Target, a cupin domain-containing protein from bacteria: MHYVRIFNDEAGESHFEDVHLAEVVSPPEQGVAELTLSDPVAVDRAIFVSLPGDAQAPDWHTAPRRQFVVVLDGGVRIEVSDGEVRDLPPGSVVLVEDTIGRGHVTEYVAGPRRVMLIPLEADQ
Starting binder, a nanobody: QVQLQESGGGLVQAGGSLRLSCAASERLLDIKAMGWFRQGPGKEREFAAAINLLFNMTYYADSVKGRFTISRDNDKNTVYLQMNSLKPDDTAVYYCAATKYYSGRSPRGEEDYDYWGQGTQVTVSS

Predicted complex (target, then binder):
Amino acid sequence: MHYVRIFNDEAGESHFEDVHLAEVVSPPEQGVAELTLSDPVAVDRAIFVSLPGDAQAPDWHTAPRRQFVVVLDGGVRIEVSDGEVRDLPPGSVVLVEDTIGRGHVTEYVAGPRRVMLIPLEADQ
Amino acid sequence: QVQLQESGGGLVQAGGSLRLSCAASERLLDIKAMGWFRQGPGKEREFAAAINLLFNMTYYADSVKGRFTISRDNDKNTVYLQMNSLKPDDTAVYYCAATKYYSGRSPRGEEDYDYWGQGTQVTVSS
């Protein structure tokens, strides 16, 4: 299990990273197959967002806070300040943590778009 | 009901700087956008700057772009307007506004906002 992370280095430049979750195997019980689970992540809430087809793609901006972005449908292309570009189709999970510097820029590549925002608890 | 309290207004000479603050009674996580409008002597109230708090996108009127910067502090439930290179034409009462509605478009109109502060006076002398 993994997700994409956008973060700042010490100079404030934003980068992508692939984060691999530590996996715990749950033993089978009562007809339930063996499961592979992550450790839990403490979050504040889920926010479901539906972007209309004429929504403007944002210019360069920083993350508003540490949060997961789950792409539910549509798709986005994101460039970070080091110049790396990634396509994030439906099913992509991104942790945005680039709260300083230039941040990142988004291009909408398919629509309509739905995302779920999941802010982390403070100081995690 | 979001209550908004502006502060940081005052008298400054042309070329100077001021920072306005707008403290909200709720967490910024619970607010979709906040903005600043201004009303100069004998003029209608006009858009100055806004921030979409869901995605941290910022918007500026052409007359202030490059001189004003809107920012946020989530821990203090506060949005700031840093005003640099001030001109006499920037003299106005500055109003903070907020909304819990996200349209997906830039929130530049007074009609986009449900909650308003009382305003703070900014005076830029020659």

Both chains are numbered sequentially from the first residue shown, so the nanobody numbers don't follow an antibody scheme. Everything said here about structure and binding comes from computer prediction, and none of it has been measured in a laboratory.

The site on the target has a nonpolar floor, formed by strand residues Ile47, Val49, Leu51, Val115 and Leu117, with Tyr108 nearby. Around it lie loops with a different character: Asp44 and Arg45 on one side, Pro52, Asp54, Ala55, Gln56, Ala57 and Pro58 on another, and the stretch from His61 to Arg65.

In the starting nanobody, CDR1 covered the charged side. Binder Arg27 paired with target Asp44, binder Asp30 formed a salt bridge with target Arg45, and binder Leu29 lay against Asp44, Arg45, Arg65 and Pro119. CDR2 supplied Leu54 and Phe55 to the nonpolar floor, Asn56 to hydrogen bonds with target Thr62, and Met57 to Pro58. In CDR3, Tyr102 touched Leu51 and Arg105 paired with Asp54. Below, "the parent sequence" means the best design at that point, and each trial is compared with it.

Trial 1 made the mutation L29F in CDR1, and predicted binding was reduced. The original leucine sat against target residues Asp44, Arg45, Arg65 and Pro119. The phenylalanine could not be placed reliably, so its contacts are unknown. The larger, flat ring may simply have suited a space that fitted leucine less well. The parent sequence stayed as it was.

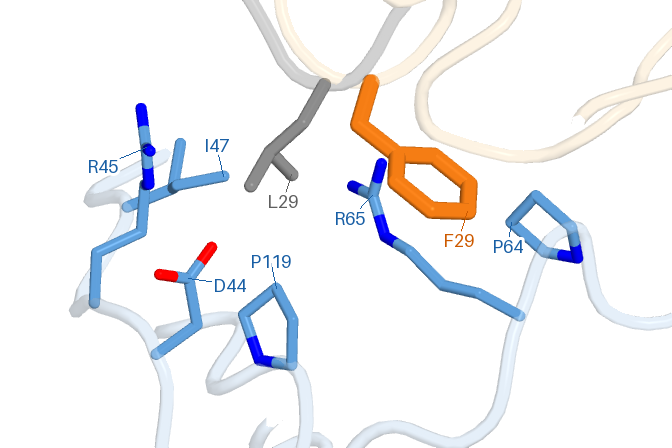
L29F, with the old side chain in gray, the new one in orange and target residues including Asp44, Arg45, Arg65 and Pro119 in blue. In every panel, a dashed line is a polar contact in that particular model; some don't hold up in repeat predictions, and the text doesn't count them.

Trial 2 made the mutation M57I in CDR2, and predicted binding was improved. Methionine had touched only target Pro58, while isoleucine reached both Pro58 and His61. That came despite the loss of a hydrogen bond from the backbone of binder Leu53 to target Arg65. The wider nonpolar contact probably outweighed it. Ile57 was carried forward into the parent sequence.

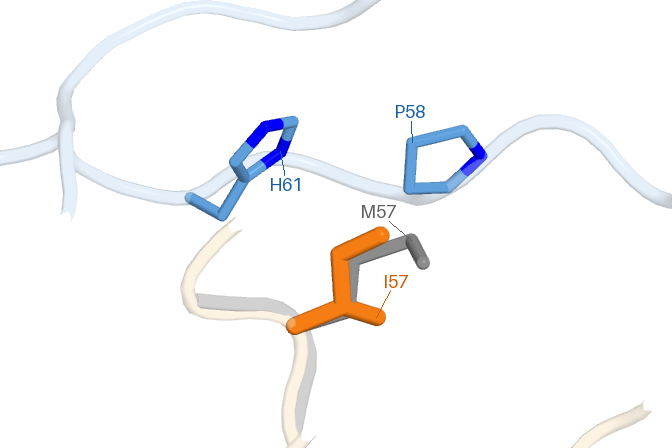
M57I beside target residues Pro58 and His61.

Trial 3 returned to the same position with I57F, and the predicted effect was positive. Phenylalanine touched the same two target residues as isoleucine, Pro58 and His61, so the list of direct contacts doesn't explain the gain. An aromatic ring is often a good partner for proline and histidine, which may be part of it. Elsewhere, the Leu53 backbone hydrogen bond to Arg65 came back, and binder Phe55 gained contact with target Val115. Phe57 joined the parent sequence.

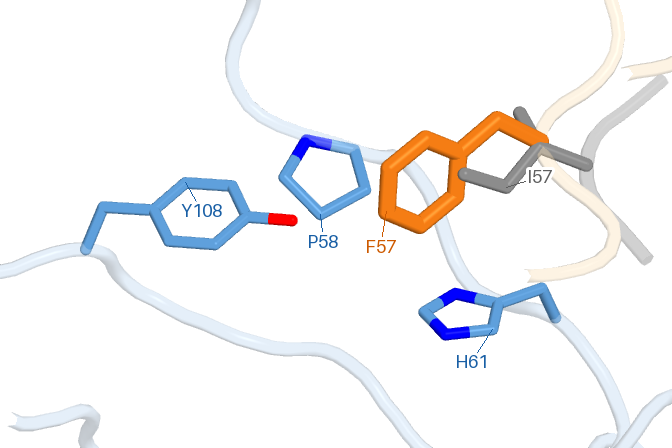
I57F beside target residues Pro58, His61 and Tyr108.

Trial 4 combined L29W in CDR1 with T99S in CDR3, and predicted affinity decreased. Trp29 kept contact with target Arg65 and Pro119 but no longer with Asp44 or Arg45, and the Leu53 backbone hydrogen bond to Arg65 was lost. Residue 99 had no steady contact with the target as either threonine or serine. The bulk of tryptophan is the likelier problem, though the two mutations were not tested apart. The parent sequence was kept.

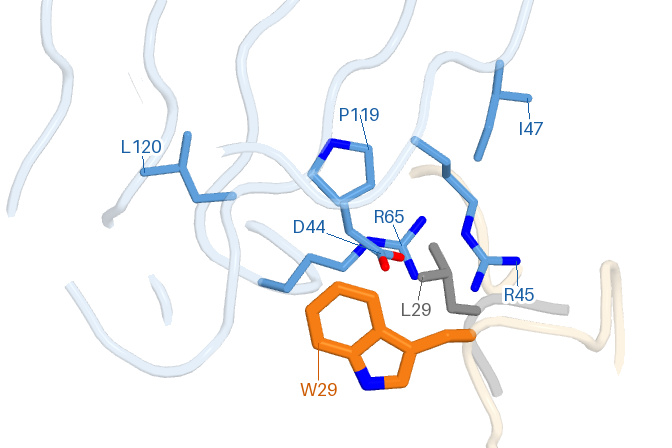
L29W among target residues including Asp44, Arg45, Arg65 and Pro119.

Trial 5 paired D30T in CDR1 with S106L in CDR3, and predicted binding was reduced. Asp30 had formed a salt bridge with target Arg45. Threonine has no charge to offer that arginine, and only a marginal contact remained. Residue 106 had no steady target contact before or after. Loss of the charge pair is the most natural reading, but the pair of mutations leaves some doubt. The parent sequence did not change.

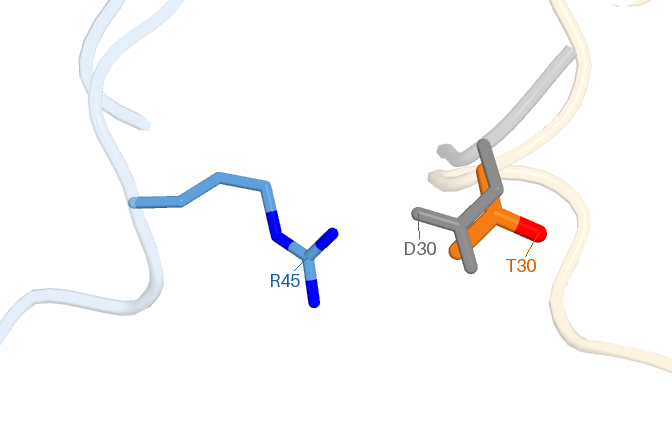
D30T beside target residue Arg45.

Trial 6 brought together two CDR2 mutations, L54R and Y59S, and predicted affinity decreased sharply. The backbone of Leu54 had been hydrogen bonded to target Gln67, with its side chain in the region of the nonpolar floor. Neither Arg54 nor Ser59 could be placed with confidence, and Tyr59 had made no steady contact beforehand. Putting a positive charge near Ile47, Val49 and Leu117 is a plausible cause, though Y59S may have contributed. The parent sequence stood.

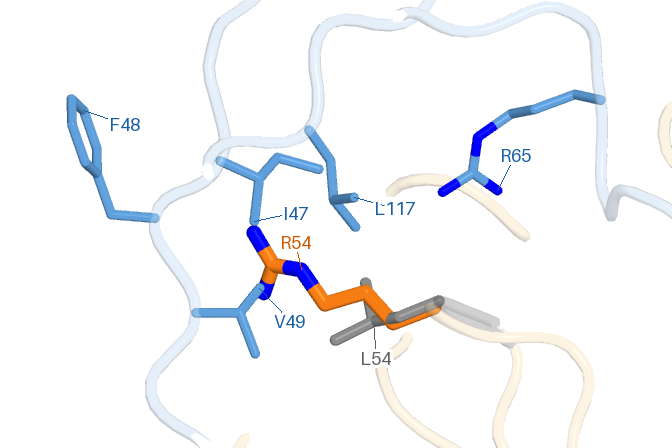
L54R, with the variant laid onto the earlier design's pose, near target residues Ile47, Val49, Arg65 and Leu117.

Trial 7 changed two more CDR2 residues, L53I and F55Y, and the predicted effect was strongly negative. Leu53 had contributed its backbone hydrogen bond to target Arg65, while Phe55 had rested on Val49, Leu51, Val115 and Leu117. After the mutations, neither residue had a dependable position. Tyrosine adds a polar hydroxyl to a ring surrounded by nonpolar side chains, which may have been costly, but this trial cannot separate that from the effect of L53I. The parent sequence was retained.

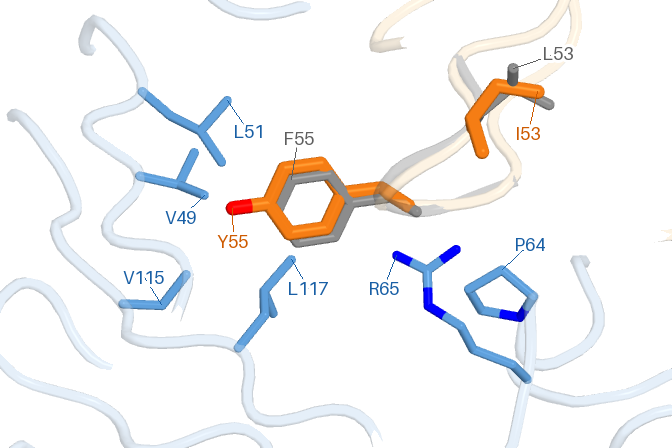
F55Y and L53I, with the variant laid onto the earlier design's pose, near target residues Val49, Leu51, Arg65, Val115 and Leu117.

Trial 8 joined F57W in CDR2 to S106Y in CDR3, and predicted binding was improved. Phe57 had touched target Pro58 and His61. Trp57 kept both and added Leu51, Gln56, Ala57 and Tyr108. Residue 106 still had no steady contact as tyrosine. The broader aromatic surface of tryptophan is therefore the likelier source of the gain, though S106Y was never tested alone. Both mutations entered the parent sequence.

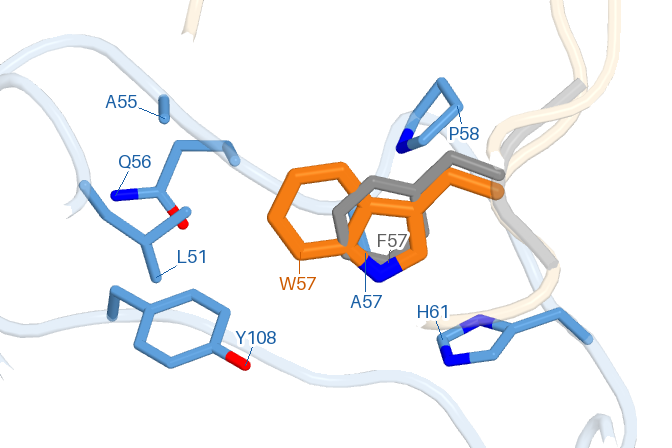
F57W among target residues Leu51, Ala55, Gln56, Ala57, Pro58, His61 and Tyr108.

Trial 9 combined L29Y in CDR1 with L54W in CDR2, and predicted binding was greatly reduced. Tyr29 kept only target Arg65 out of leucine's four partners. Trp54 looked good by itself: it touched Ile47, Val49 and Leu117 and kept the backbone hydrogen bond to Gln67. Elsewhere, the Leu53 backbone hydrogen bond to Arg65 and the contact between binder Tyr102 and target Leu51 both disappeared. Two larger side chains may have disturbed the fit around them, but which one mattered more is unclear. Neither was carried forward.

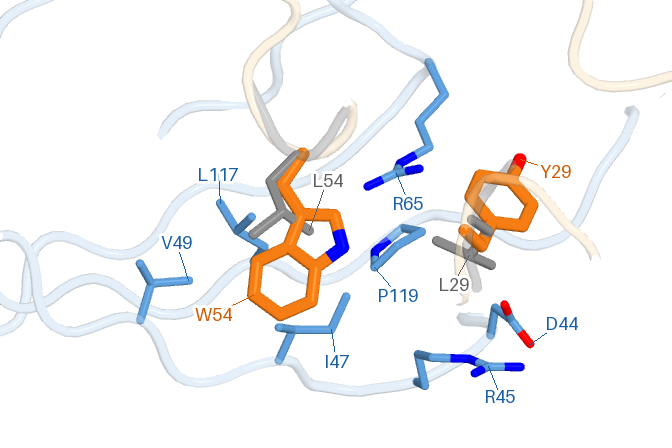
L54W and L29Y among target residues including Ile47, Val49, Arg65, Leu117 and Pro119.

Trial 10 put F55Y in CDR2 together with G104S in CDR3, and the predicted effect was again strongly negative. Tyr55 still touched target Val49, Leu51 and Leu117 but lost Val115. Gly104 had only grazed Pro52 and Ala55, and Ser104 grazed Pro52 alone. Binder Leu54, Asn56 and Tyr102 each lost a contact too, with Leu117, Ala63 and Leu51 respectively. The added hydroxyl in a nonpolar setting is again a reasonable suspect, with G104S as a possible accomplice. The parent sequence remained in place.

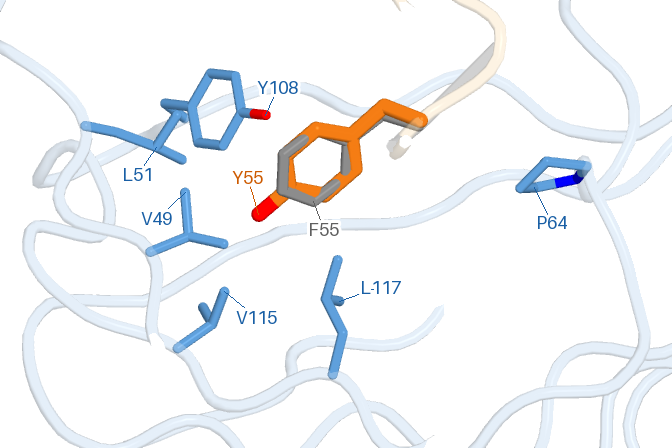
F55Y among target residues Val49, Leu51, Tyr108, Val115 and Leu117.

Trial 11 made the single CDR3 mutation G109Y, and predicted binding was essentially unchanged. Neither glycine nor tyrosine had a steady contact with the target here, which fits a neutral result. The contact between binder Tyr102 and target Leu51 was lost, apparently at little cost. The parent sequence kept Gly109.

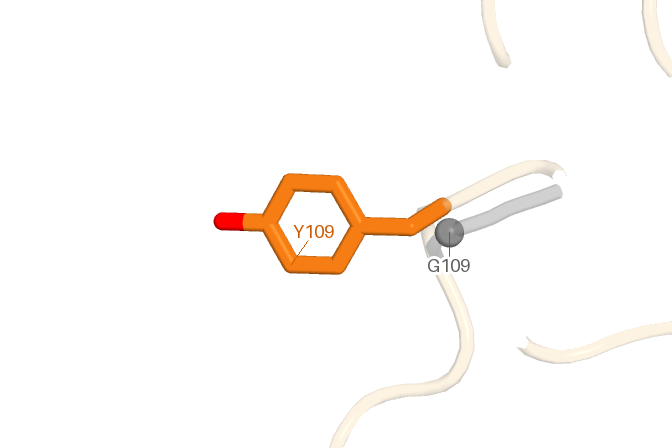
G109Y, with no target residue close enough to be drawn.

Trial 12 paired L29W in CDR1 with G104F in CDR3, and predicted affinity decreased. Phe104 gained plenty of contact, touching target Val49, Leu51, Pro52 and Ala55. Trp29, however, kept only Arg65, and the design also lost the Leu53 backbone hydrogen bond to Arg65, the Asn56 contact with Ala63 and the Tyr102 contact with Leu51. The new contacts may have come at the expense of the old ones, since both incoming side chains are bulky. The parent sequence was unaltered.

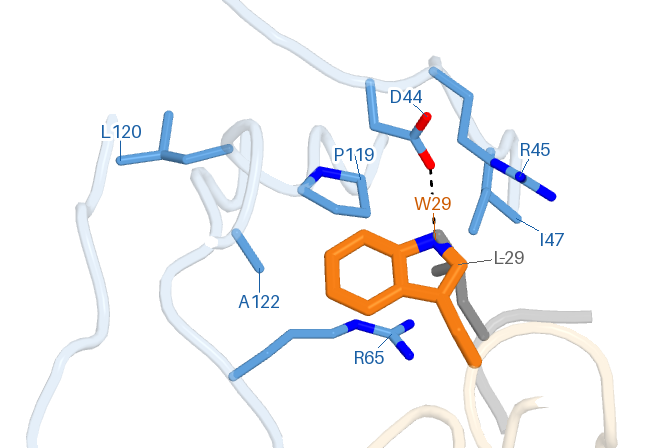
L29W among target residues including Asp44, Arg45, Arg65 and Pro119.

Trial 13 combined D30R in CDR1 with W57I in CDR2, and predicted binding was greatly reduced. Asp30 had its salt bridge with target Arg45, and Trp57 had its broad contact with Leu51, Gln56, Ala57, Pro58, His61 and Tyr108. Neither replacement could be placed reliably. Arginine at position 30 would set like charges against each other, and isoleucine offers far less surface than tryptophan, so either could plausibly do harm. Their shares can't be divided. The parent sequence was left alone.

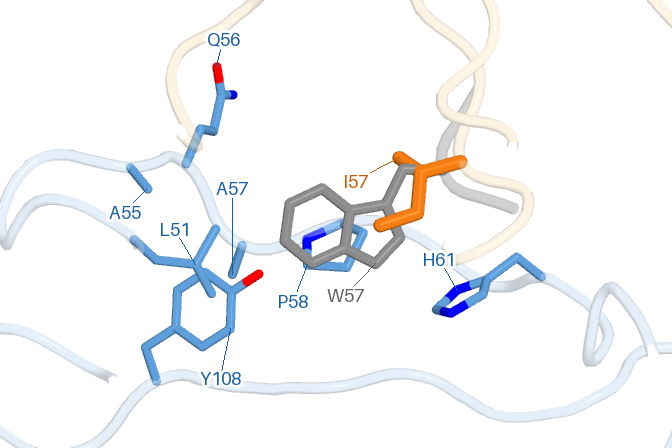
W57I among target residues Leu51, Ala55, Gln56, Ala57, Pro58, His61 and Tyr108.

Trial 14 made the conservative mutation I31L in CDR1, and the predicted effect was negligible. Residue 31 had no steady target contact in either form, and the two side chains are similar in size and equally nonpolar, so little change is unsurprising. Ile31 stayed in the parent sequence.

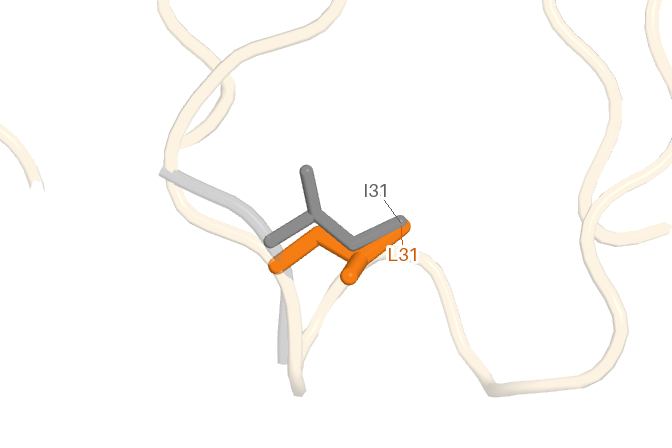
I31L, with no target residue close enough to be drawn.

Trial 15 brought two CDR3 mutations together, Y102W and G109Y, and predicted affinity increased. Tyr102 had touched target Val49 and Leu51, whereas Trp102 touched only Leu51. Meanwhile, binder Arg105 gained contact with Pro52. Residue 109 again had no steady contact, and G109Y had been neutral by itself, which points towards Y102W or the combination. The contacts don't clearly explain the gain. Both mutations entered the parent sequence.

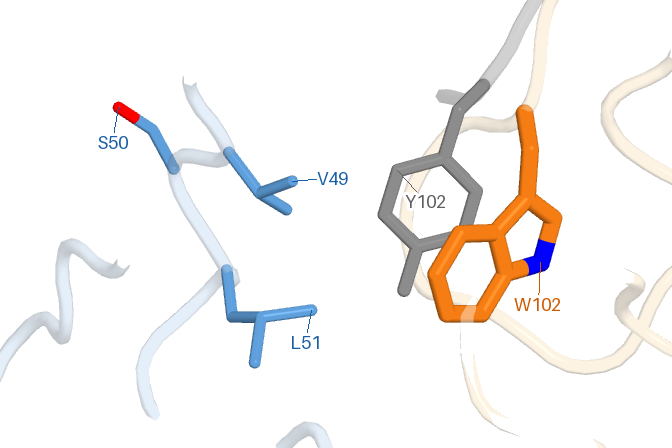
Y102W beside target residues Val49, Ser50 and Leu51.

Trial 16 made the single CDR3 mutation G104R, and predicted binding was greatly reduced. Gly104 had lightly touched target Leu51, Pro52 and Ala55, but Arg104 had no steady contact at all. Binder Trp57 also lost Leu51, and Arg105 lost Pro52. A long, charged side chain was probably a poor match for this close, largely nonpolar spot. The parent sequence was not changed.

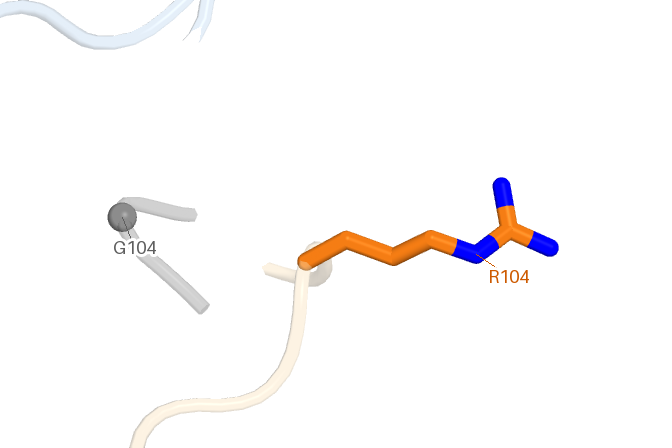
G104R, with the old binder laid onto the new pose and no target residue close enough to be drawn.

The best design overall was therefore the one from trial 15. It carries M57W, Y102W, S106Y and G109Y relative to the start, and its predicted binding is far better than the starting nanobody's.

Final binder: QVQLQESGGGLVQAGGSLRLSCAASERLLDIKAMGWFRQGPGKEREFAAAINLLFNWTYYADSVKGRFTISRDNDKNTVYLQMNSLKPDDTAVYYCAATKYWSGRYPRYEEDYDYWGQGTQVTVSS

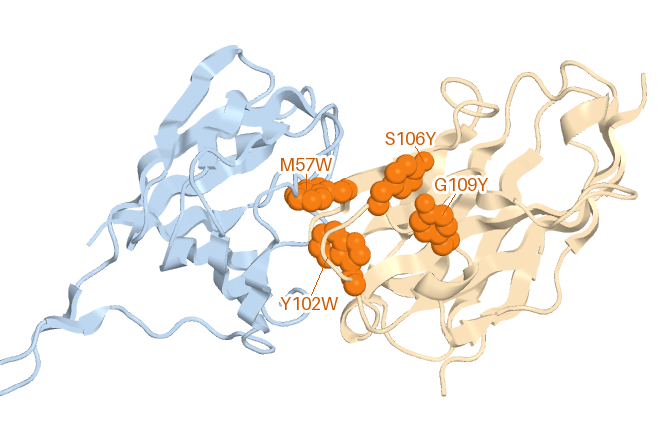
The whole final complex, with the target in pale blue, the binder in pale orange and the side chains that differ from the start as orange spheres.

As for what this target wants from a binder, the predictions favor a broad aromatic side chain at binder position 57, over the target's Pro58 and His61. Isoleucine, phenylalanine and tryptophan each improved on the residue before, although tryptophan arrived along with S106Y. Position 55 wants a purely nonpolar ring against Val49, Leu51, Val115 and Leu117. Tyrosine there went with a large predicted loss twice, each time alongside another mutation. Position 54 is best left as leucine, since designs with arginine or tryptophan there fared much worse, again in company.

In CDR1, position 29 favors leucine. Phenylalanine was worse on its own, and the designs with tryptophan or tyrosine were worse too. Position 30 should keep its negative charge facing target Arg45, as both designs that gave it up lost predicted affinity. Arg27, opposite Asp44, and Arg105, opposite Asp54, follow the same logic of opposite charges, but neither was mutated, nor was Asn56 with its hydrogen bonds to Thr62.

In CDR3, tryptophan at position 102 looks favorable, with the caveat that it was only tried with G109Y. Position 104 is best kept as glycine: arginine was clearly harmful alone, and the designs with serine or phenylalanine also lost ground. Positions 31 and 109, which don't steadily touch the target, gave almost no change when mutated singly. The main things to avoid are charge or added polarity over the nonpolar floor, lost charge pairs at its edge, and extra bulk where leucine or glycine already fits. Trial 12 adds a general caution: a new side chain can gain many contacts while the design as a whole is still predicted to bind less well.